The target is a CesT family type III secretion system chaperone from Pseudochelatococcus lubricantis.

Target sequence: MVAAADADELIDGFGRSIGLRDVAFDENGGAILMFDDILTGFRHDRDKHLIAMYGPVINTAIDHDADLYAGFLELSLGWSLAGKGCAGFNRDFDLLFFVNTVSLAGLEQERFNAFVKENLETIETWRRYAASGAFSGADKSPGPSAVSATDLMGGLLKRV

Starting minibinder: MRYRAAEIIIDSDVELDPEGFAALIENVLDQFDEAFGESNKSPERRLELARTAVYLFALRREL

Computed backbone of the complex, before any changes:
């Protein structure tokens, strides 16, 4: 039986690796870290011996067309199949989130740090897609977009 | 890592009624100013970020 790592040590160690001190989960297992303008929440689930990390991608109080949401559902399928997290929607807070979890069983500091960094990269990528019009077919302007919605959807569909 | 990072501390004893929510918003705005300075975002964007932080705090109960 692999022992569960200490979640408080892991989040403190991550914090120190980026210049923060004394980062800890609160008495309810929560922590909030902000990376520039990317807010993220962390939850230590003591019963399941895992840490969840989540961050908002889309403010759903603003009107968006259905193609944007369908695009994120397709991204969520691809990320979920790869074991790299998923999208979630919360109507009470008008936010679409990226969410990922990691088991504390045998979890080392280096792997937890990579988990956080990979999730931040995903949130940044998903925010870029939302902002760039990647899921919209209406704008055919040859803008400086790195990935078009058609290319992304085609790639995801071909892999499934 | 290339981010300027900060921890946002929300007191777990604060009630989430309307007055508590407003107090949390003001506290988070103060923390943003301490960590990042006041001048880099519009007032509307700052409020949106502060509201989001309070939502992340509230969301921890559901996870």
């Amino acid at each position: 039986m692999v022992a569960a790592a200490d979640a408080d040590e892991l989040i403190d160690g991550f914090g120190r690796s980026i210049g923060l001190r004394d980062v800890a989960f609160d008495e309810n297992g929560g922590a909030i870290l902000m990376f520039d303008d990317i807010l993220t929440g962390f939850r230590h689930d003591r019963d399941k011996h895992l840490i969840a990390m989540y961050g908002p991608v889309i403010n759903t109080a603003i009107d968006h067309d259905a193609d944007l949401y369908a695009g994120f559902l397709e991204l969520s399928l691809g990320w979920s199949l790869a074991g790299k997290g998923c999208a979630g929607f919360n109507r009470d807070f008008d936010l679409l989130f990226f969410v990922n979890t990691v088991s504390l069983a045998g979890l080392e500091q280096e792997r937890f740090n990579a988990f956080v960094k990979e999730n931040l990269e995903t949130i940044e990528t998903w925010r870029r897609y939302a902002a760039s019009g990647a899921f919209s077919g209406a704008d055919k302007s040859p803008g400086p977009s790195a990935v078009s919605a058609t290319d992304l959807m085609g790639g995801l569909l071909k892999r499934v | 890592m290339r981010y300027r990072a900060a921890e946002i501390i929300i007191d777990s004893d604060v009630e989430l009624d309307p007055e508590g929510f407003a107090a949390l918003i003001e506290n988070v705005l103060d923390q943003f100013d301490e960590a990042f300075g006041e001048s880099n975002k519009s007032p509307e964007r700052r409020l949106e970020l502060a509201r989001t932080a309070v939502y992340l705090f509230a969301l921890r109960r559901e996870l």

Every structure and binding effect described here comes from computation, so each is a plausible estimate and none is a measurement.

What happens with E7A/A53H, in the binder's strand and second helix?

Prediction: The calculation strongly disfavors this variant, so the starting design remains the baseline. E7 lies against target V23 and L33, and A53 against target L39. Alanine removes side-chain surface and histidine may crowd a tight spot, but no reliable bound structure emerges to show which matters.

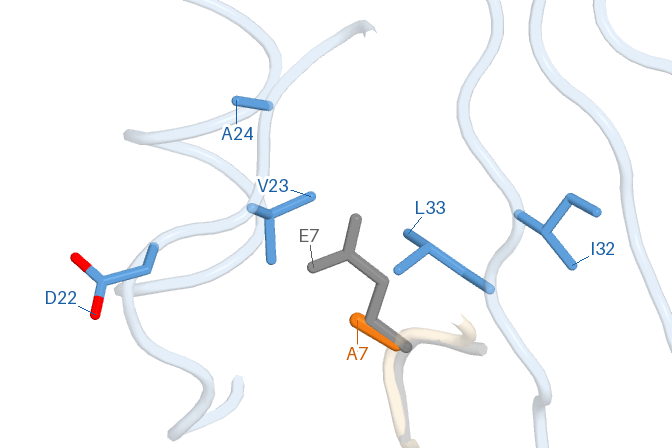
E7A near target V23 and L33, with the old side chain gray, the new one orange and target residues blue. These views use one predicted model apiece and draw its polar contacts as dashes; the discussion ignores those that don't recur across predictions.

How does R4H/R45K/L56R compare?

Prediction: It is expected to weaken binding greatly, and its placement is uncertain. In the baseline, R4 pairs through its backbone with target D36, R45 forms a salt bridge with target D37, and L56 nestles among target I32, L39, T40, Y54 and F97. Putting a charge in that largely hydrophobic site is a likely cost, though the replacements are not separated.

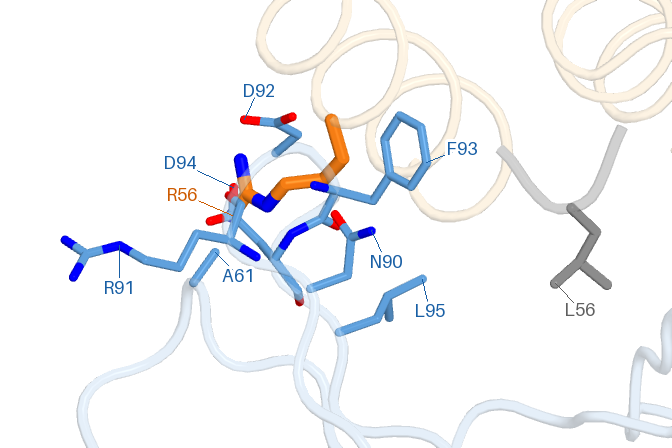
L56R, laid onto the baseline's pose, with target N90, F93 and L95.

What does F57D/L59F do in the second helix?

Prediction: This variant is computed to be favorable and becomes the baseline. F59 keeps the leucine's contacts with target Y54, F93 and F97 and also reaches N90, suggesting that a ring suits this aromatic patch. F57 only grazes target I32, while D57 sits near the like charge of target D26. That makes F59 the more plausible contributor, although neither is tried alone.

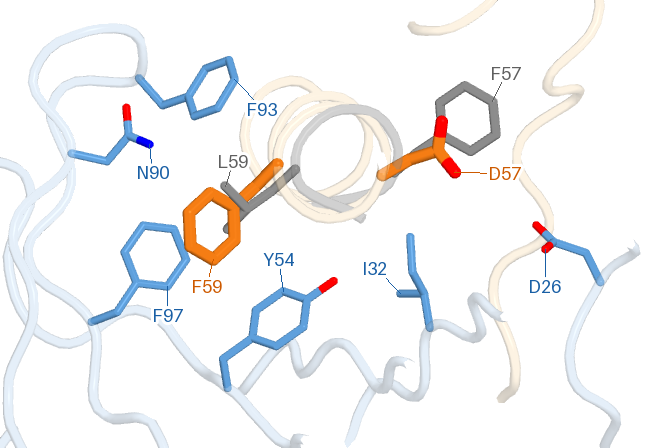
F57D/L59F with target D26, I32, Y54, N90, F93 and F97.

Now suppose the binder carries I8W/F59Y/L63Q. How does it fare?

Prediction: Binding is predicted to weaken sharply, with no dependable arrangement of the chains. The variant enlarges I8, which rests on target I32, and adds a hydroxyl to F59 in the aromatic patch. It also makes L63 polar where it leans on target R43 and Y54. Any of these could be responsible.

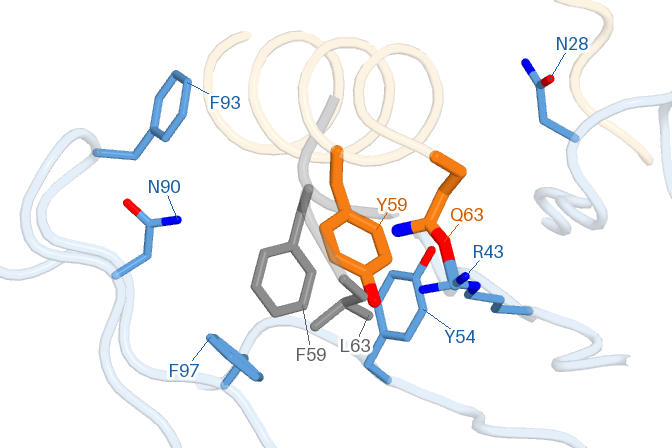
F59Y/L63Q with target R43, Y54, N90, F93 and F97.

What is the effect of L56V alone?

Prediction: The replacement is computed to be highly unfavorable. L56 fits against target L39, T40, Y54, P56 and F97, whereas the valine variant finds no convincing docked position. Valine is shorter and less comfortable in a helix, so this site appears to need leucine's shape as well as its hydrophobicity.

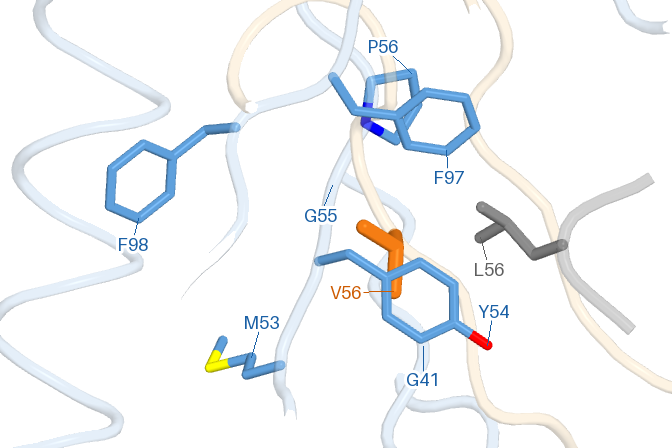
L56V, laid onto the baseline's pose, with target Y54, P56 and F97.

How does the strand respond to E7I/I8W?

Prediction: The pair is heavily disfavored by the calculation. I7 adds target L20 to its neighbors V23 and L33, and W8 extends beyond target I32 to M34 and L39. Binder R2 also gains a salt bridge with target E124. However, F36 loses target M34 and L56 loses target F97, so the added bulk may displace useful helix packing.

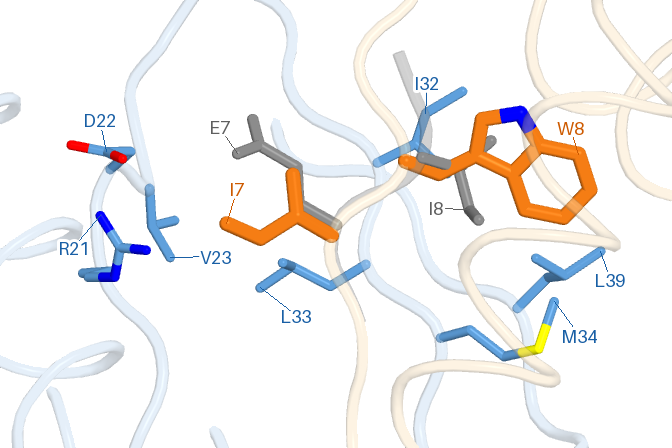
E7I/I8W with target V23, I32, L33, M34 and L39.

What about Y3L/E7V, near the binder's N-terminus?

Prediction: A large loss of binding is predicted, and the complex is poorly defined. Y3 lies against target F35, D36 and L120 and hydrogen-bonds to E124, which a leucine side chain cannot do. Valine also removes the polar tip of E7, so the cost cannot be assigned to either replacement.

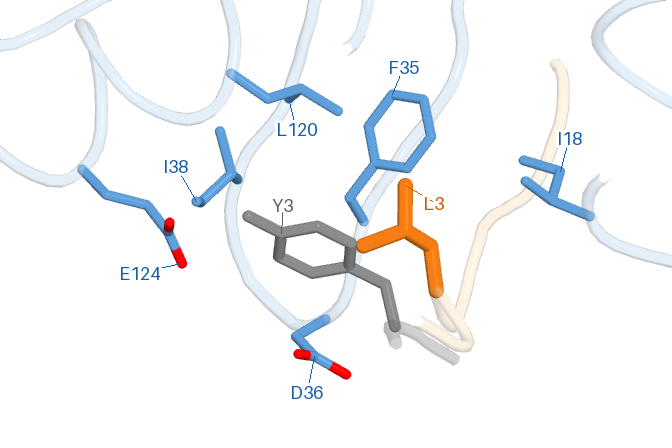
Y3L, laid onto the baseline's pose, with target F35, D36, L120 and E124.

What follows from R60Q, near the end of the second helix?

Prediction: It is predicted to strengthen binding and is carried into the baseline. R60 forms a salt bridge with target D26 and touches G30 and R43. Q60 gives up the bridge but hydrogen-bonds to target Y54 and to the backbone of A31 and F42. A shorter, neutral amide seems to fit better here, even though F59 loses contact with target N90 and F93.

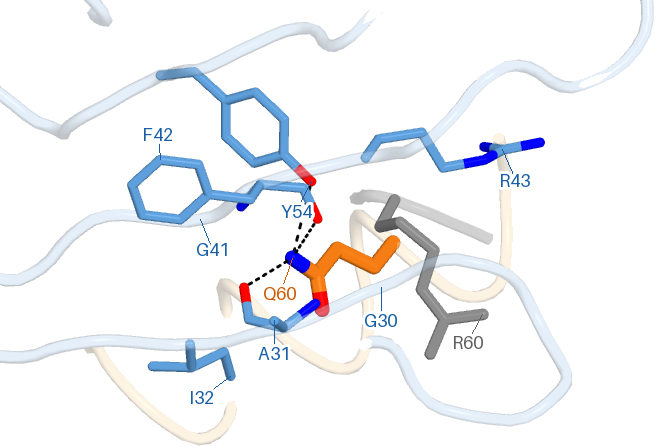
R60Q with target G30, A31, F42, R43 and Y54.

How is L16V/Y55R judged?

Prediction: The calculation disfavors it by a wide margin and cannot place the binder with confidence. Y55 rests on target F93 and L95, and arginine exchanges its ring for a flexible, charged chain. Loop residue L16 has no consistent target contact, but shortening it could disturb the binder's own fold. The cause is unresolved.

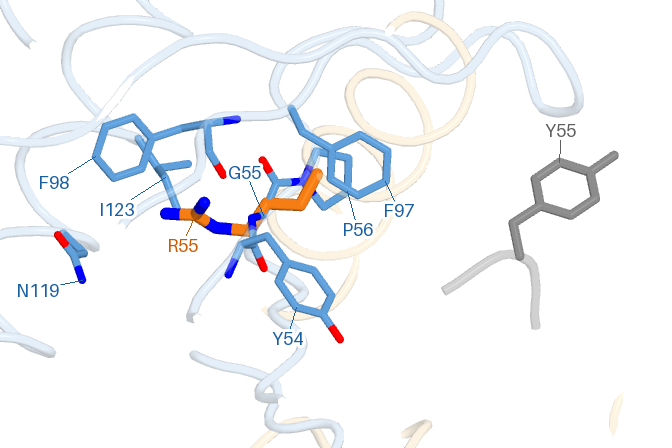
Y55R, laid onto the baseline's pose, with target Y54, P56 and F97.

What comes of A5S/F36V, in the strand and first helix?

Prediction: This variant is computed to be very unfavorable, with no trustworthy binding geometry. A5 sits against target L20 and F35, and F36 covers target M34. Serine brings a hydroxyl to a greasy spot and valine shortens the reach toward the methionine, so both may erode hydrophobic packing.

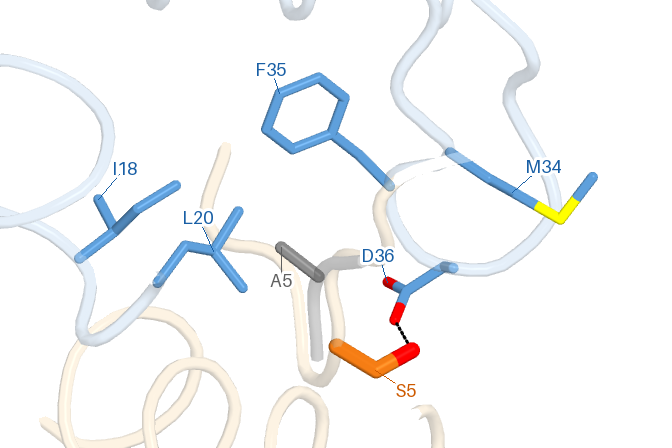
A5S with target L20, M34 and F35.

And if the same two elements carry I8M/F36Y instead?

Prediction: Binding is again predicted to weaken greatly, and the binder's position is unclear. I8 both touches target I32 and pairs with its backbone, a strand role that branched isoleucine generally suits better than methionine. Tyrosine adds a hydroxyl to the ring beside target M34. Either change may upset the fit.

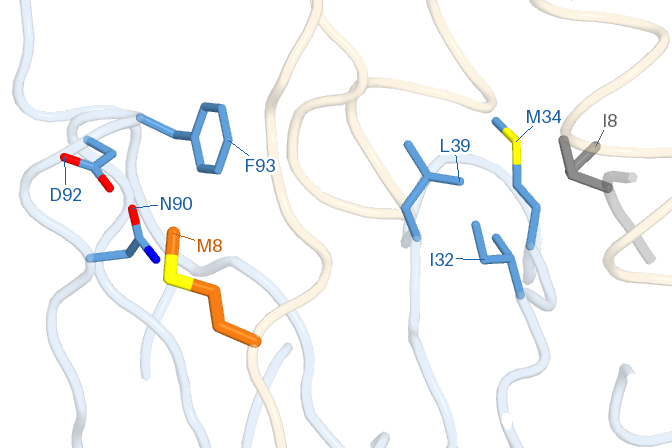
I8M, laid onto the baseline's pose, with target I32, M34 and L39.

Where does I8Y/D57W/Q60G stand against the baseline?

Prediction: It is strongly disfavored by the calculation. Y8 spreads from target I32 onto M34 and L39, and W57 settles against I32, which D57 hardly reaches. G60 has a backbone hydrogen bond to target R43 but loses the glutamine's bonds to A31, F42 and Y54. That loss and the bulk at position 8 are both plausible causes.

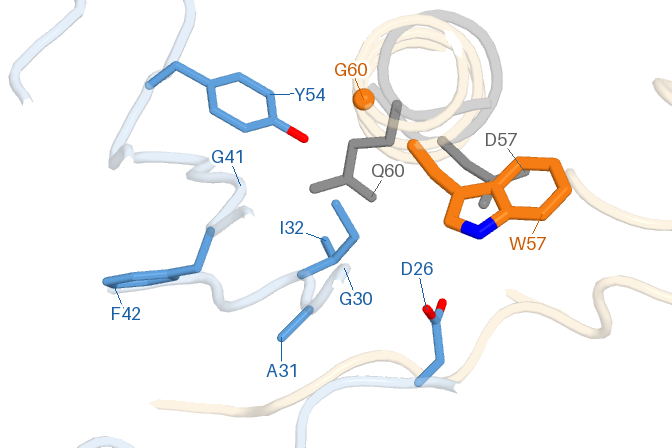
D57W/Q60G with target G30, A31, I32, F42 and Y54.

What does E7Q/Y55R/D57Y bring?

Prediction: The combination is favored by the calculation and becomes the baseline. Q7 keeps target V23 and L33 and adds a hydrogen bond to the backbone of A24. R55 stays on target L95 and bonds to the backbone of F93 and D94, while Y57 leans on target I32. F59 regains target N90 and F93, though L49, L56 and Q60 lose their links to target L39, I32 and A31, respectively.

No single replacement can take the credit. Since R55 is accommodated here, the earlier L16V/Y55R result may reflect L16V or the different background.

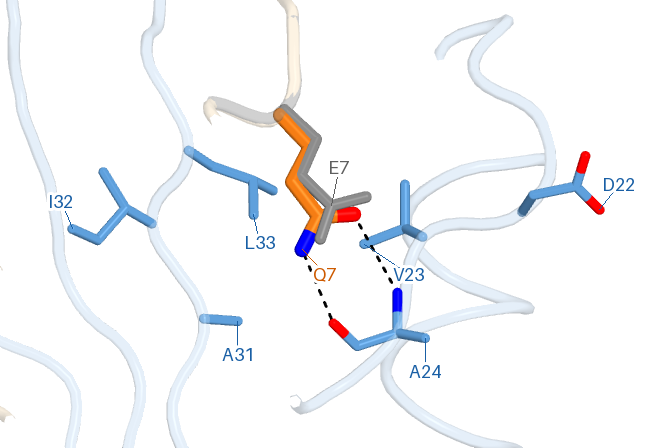
E7Q with target V23, A24 and L33.

Does F21E, in the first helix, make a difference?

Prediction: The computed effect is essentially neutral, and the baseline stays. Neither side chain makes lasting contact with the target, which probably explains the tolerance. Binder R55 slips off target L95 without evident cost.

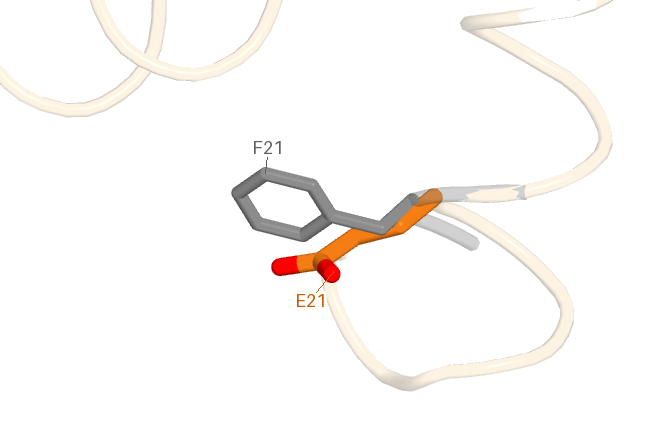
F21E, with no target residue close enough to be drawn.

What is the outcome of R55E/F59N?

Prediction: The variant is predicted to weaken binding severely. E55 touches target F93 and L95 but loses the arginine's backbone bonds, since a carboxylate cannot donate to carbonyl oxygens. N59 hydrogen-bonds to target N90 but abandons Y54, F93 and F97. Neighboring Y57, A58 and Q60 also lose contacts, suggesting that this end of the helix loosens.

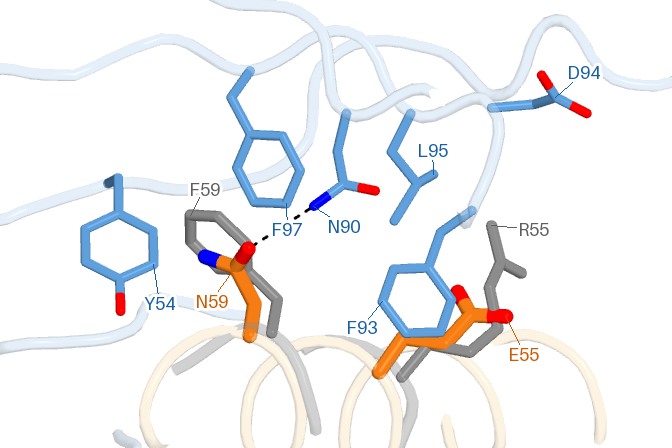
R55E/F59N with target Y54, N90, F93, D94, L95 and F97.

How does the second helix take T52I/E62S?

Prediction: Computed binding is about unchanged, so the variant is not kept. I52 retains the threonine's contact with target L39 and adds target N59. S62 removes a like charge near target D92 but gives up most of the contact with F93, and L63 leaves target Y54. The gains and losses may cancel.

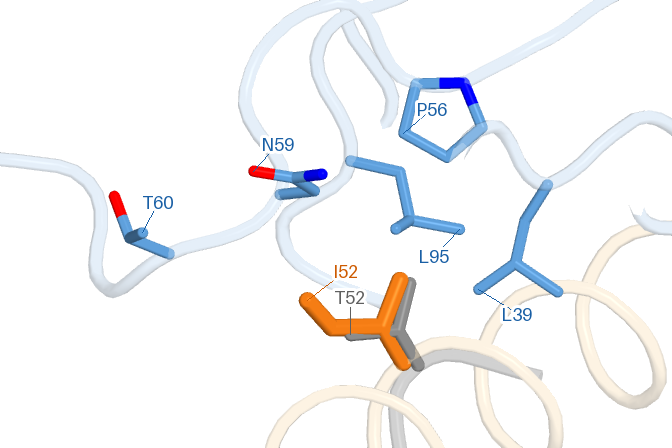
T52I with target L39, P56 and N59.

The best design overall carries E7Q/Y55R/F57Y/L59F/R60Q. The calculation strongly favors it over the start and models its interface with confidence.

Final sequence: MRYRAAQIIIDSDVELDPEGFAALIENVLDQFDEAFGESNKSPERRLELARTAVRLYAFQREL

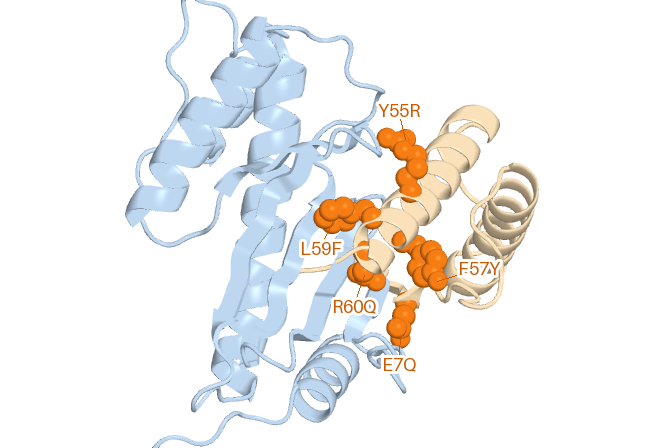
The final complex, with the target pale blue, the binder pale orange and side chains that differ from the start as orange spheres.

The predictions favor a binder that pairs its strand with target I32 and M34 and lays a helix across target L39, Y54, F93 and F97. Along the strand side, the preferred design keeps aromatic Y3 bonded to target E124, small A5 against target L20 and F35, and branched I8 on target I32. In the helix, leucine at 56 and a neutral amide at 60 have the clearest support, from single replacements. Phenylalanine at 59 suits the aromatic patch, while Q7, R55 and Y57 are supported as a group. Positions 21, 52 and 62 appear more forgiving.

The predictions argue against shortening L56 and, less directly, against a charge there or a small polar residue at 59. Variants that replace I8, alter F36 or make position 7 nonpolar are all disfavored, though each carries other replacements too. Extra contacts alone do not ensure a computed gain, and this target seems to reward those that leave the hydrophobic packing intact, especially hydrogen bonds to its exposed backbone.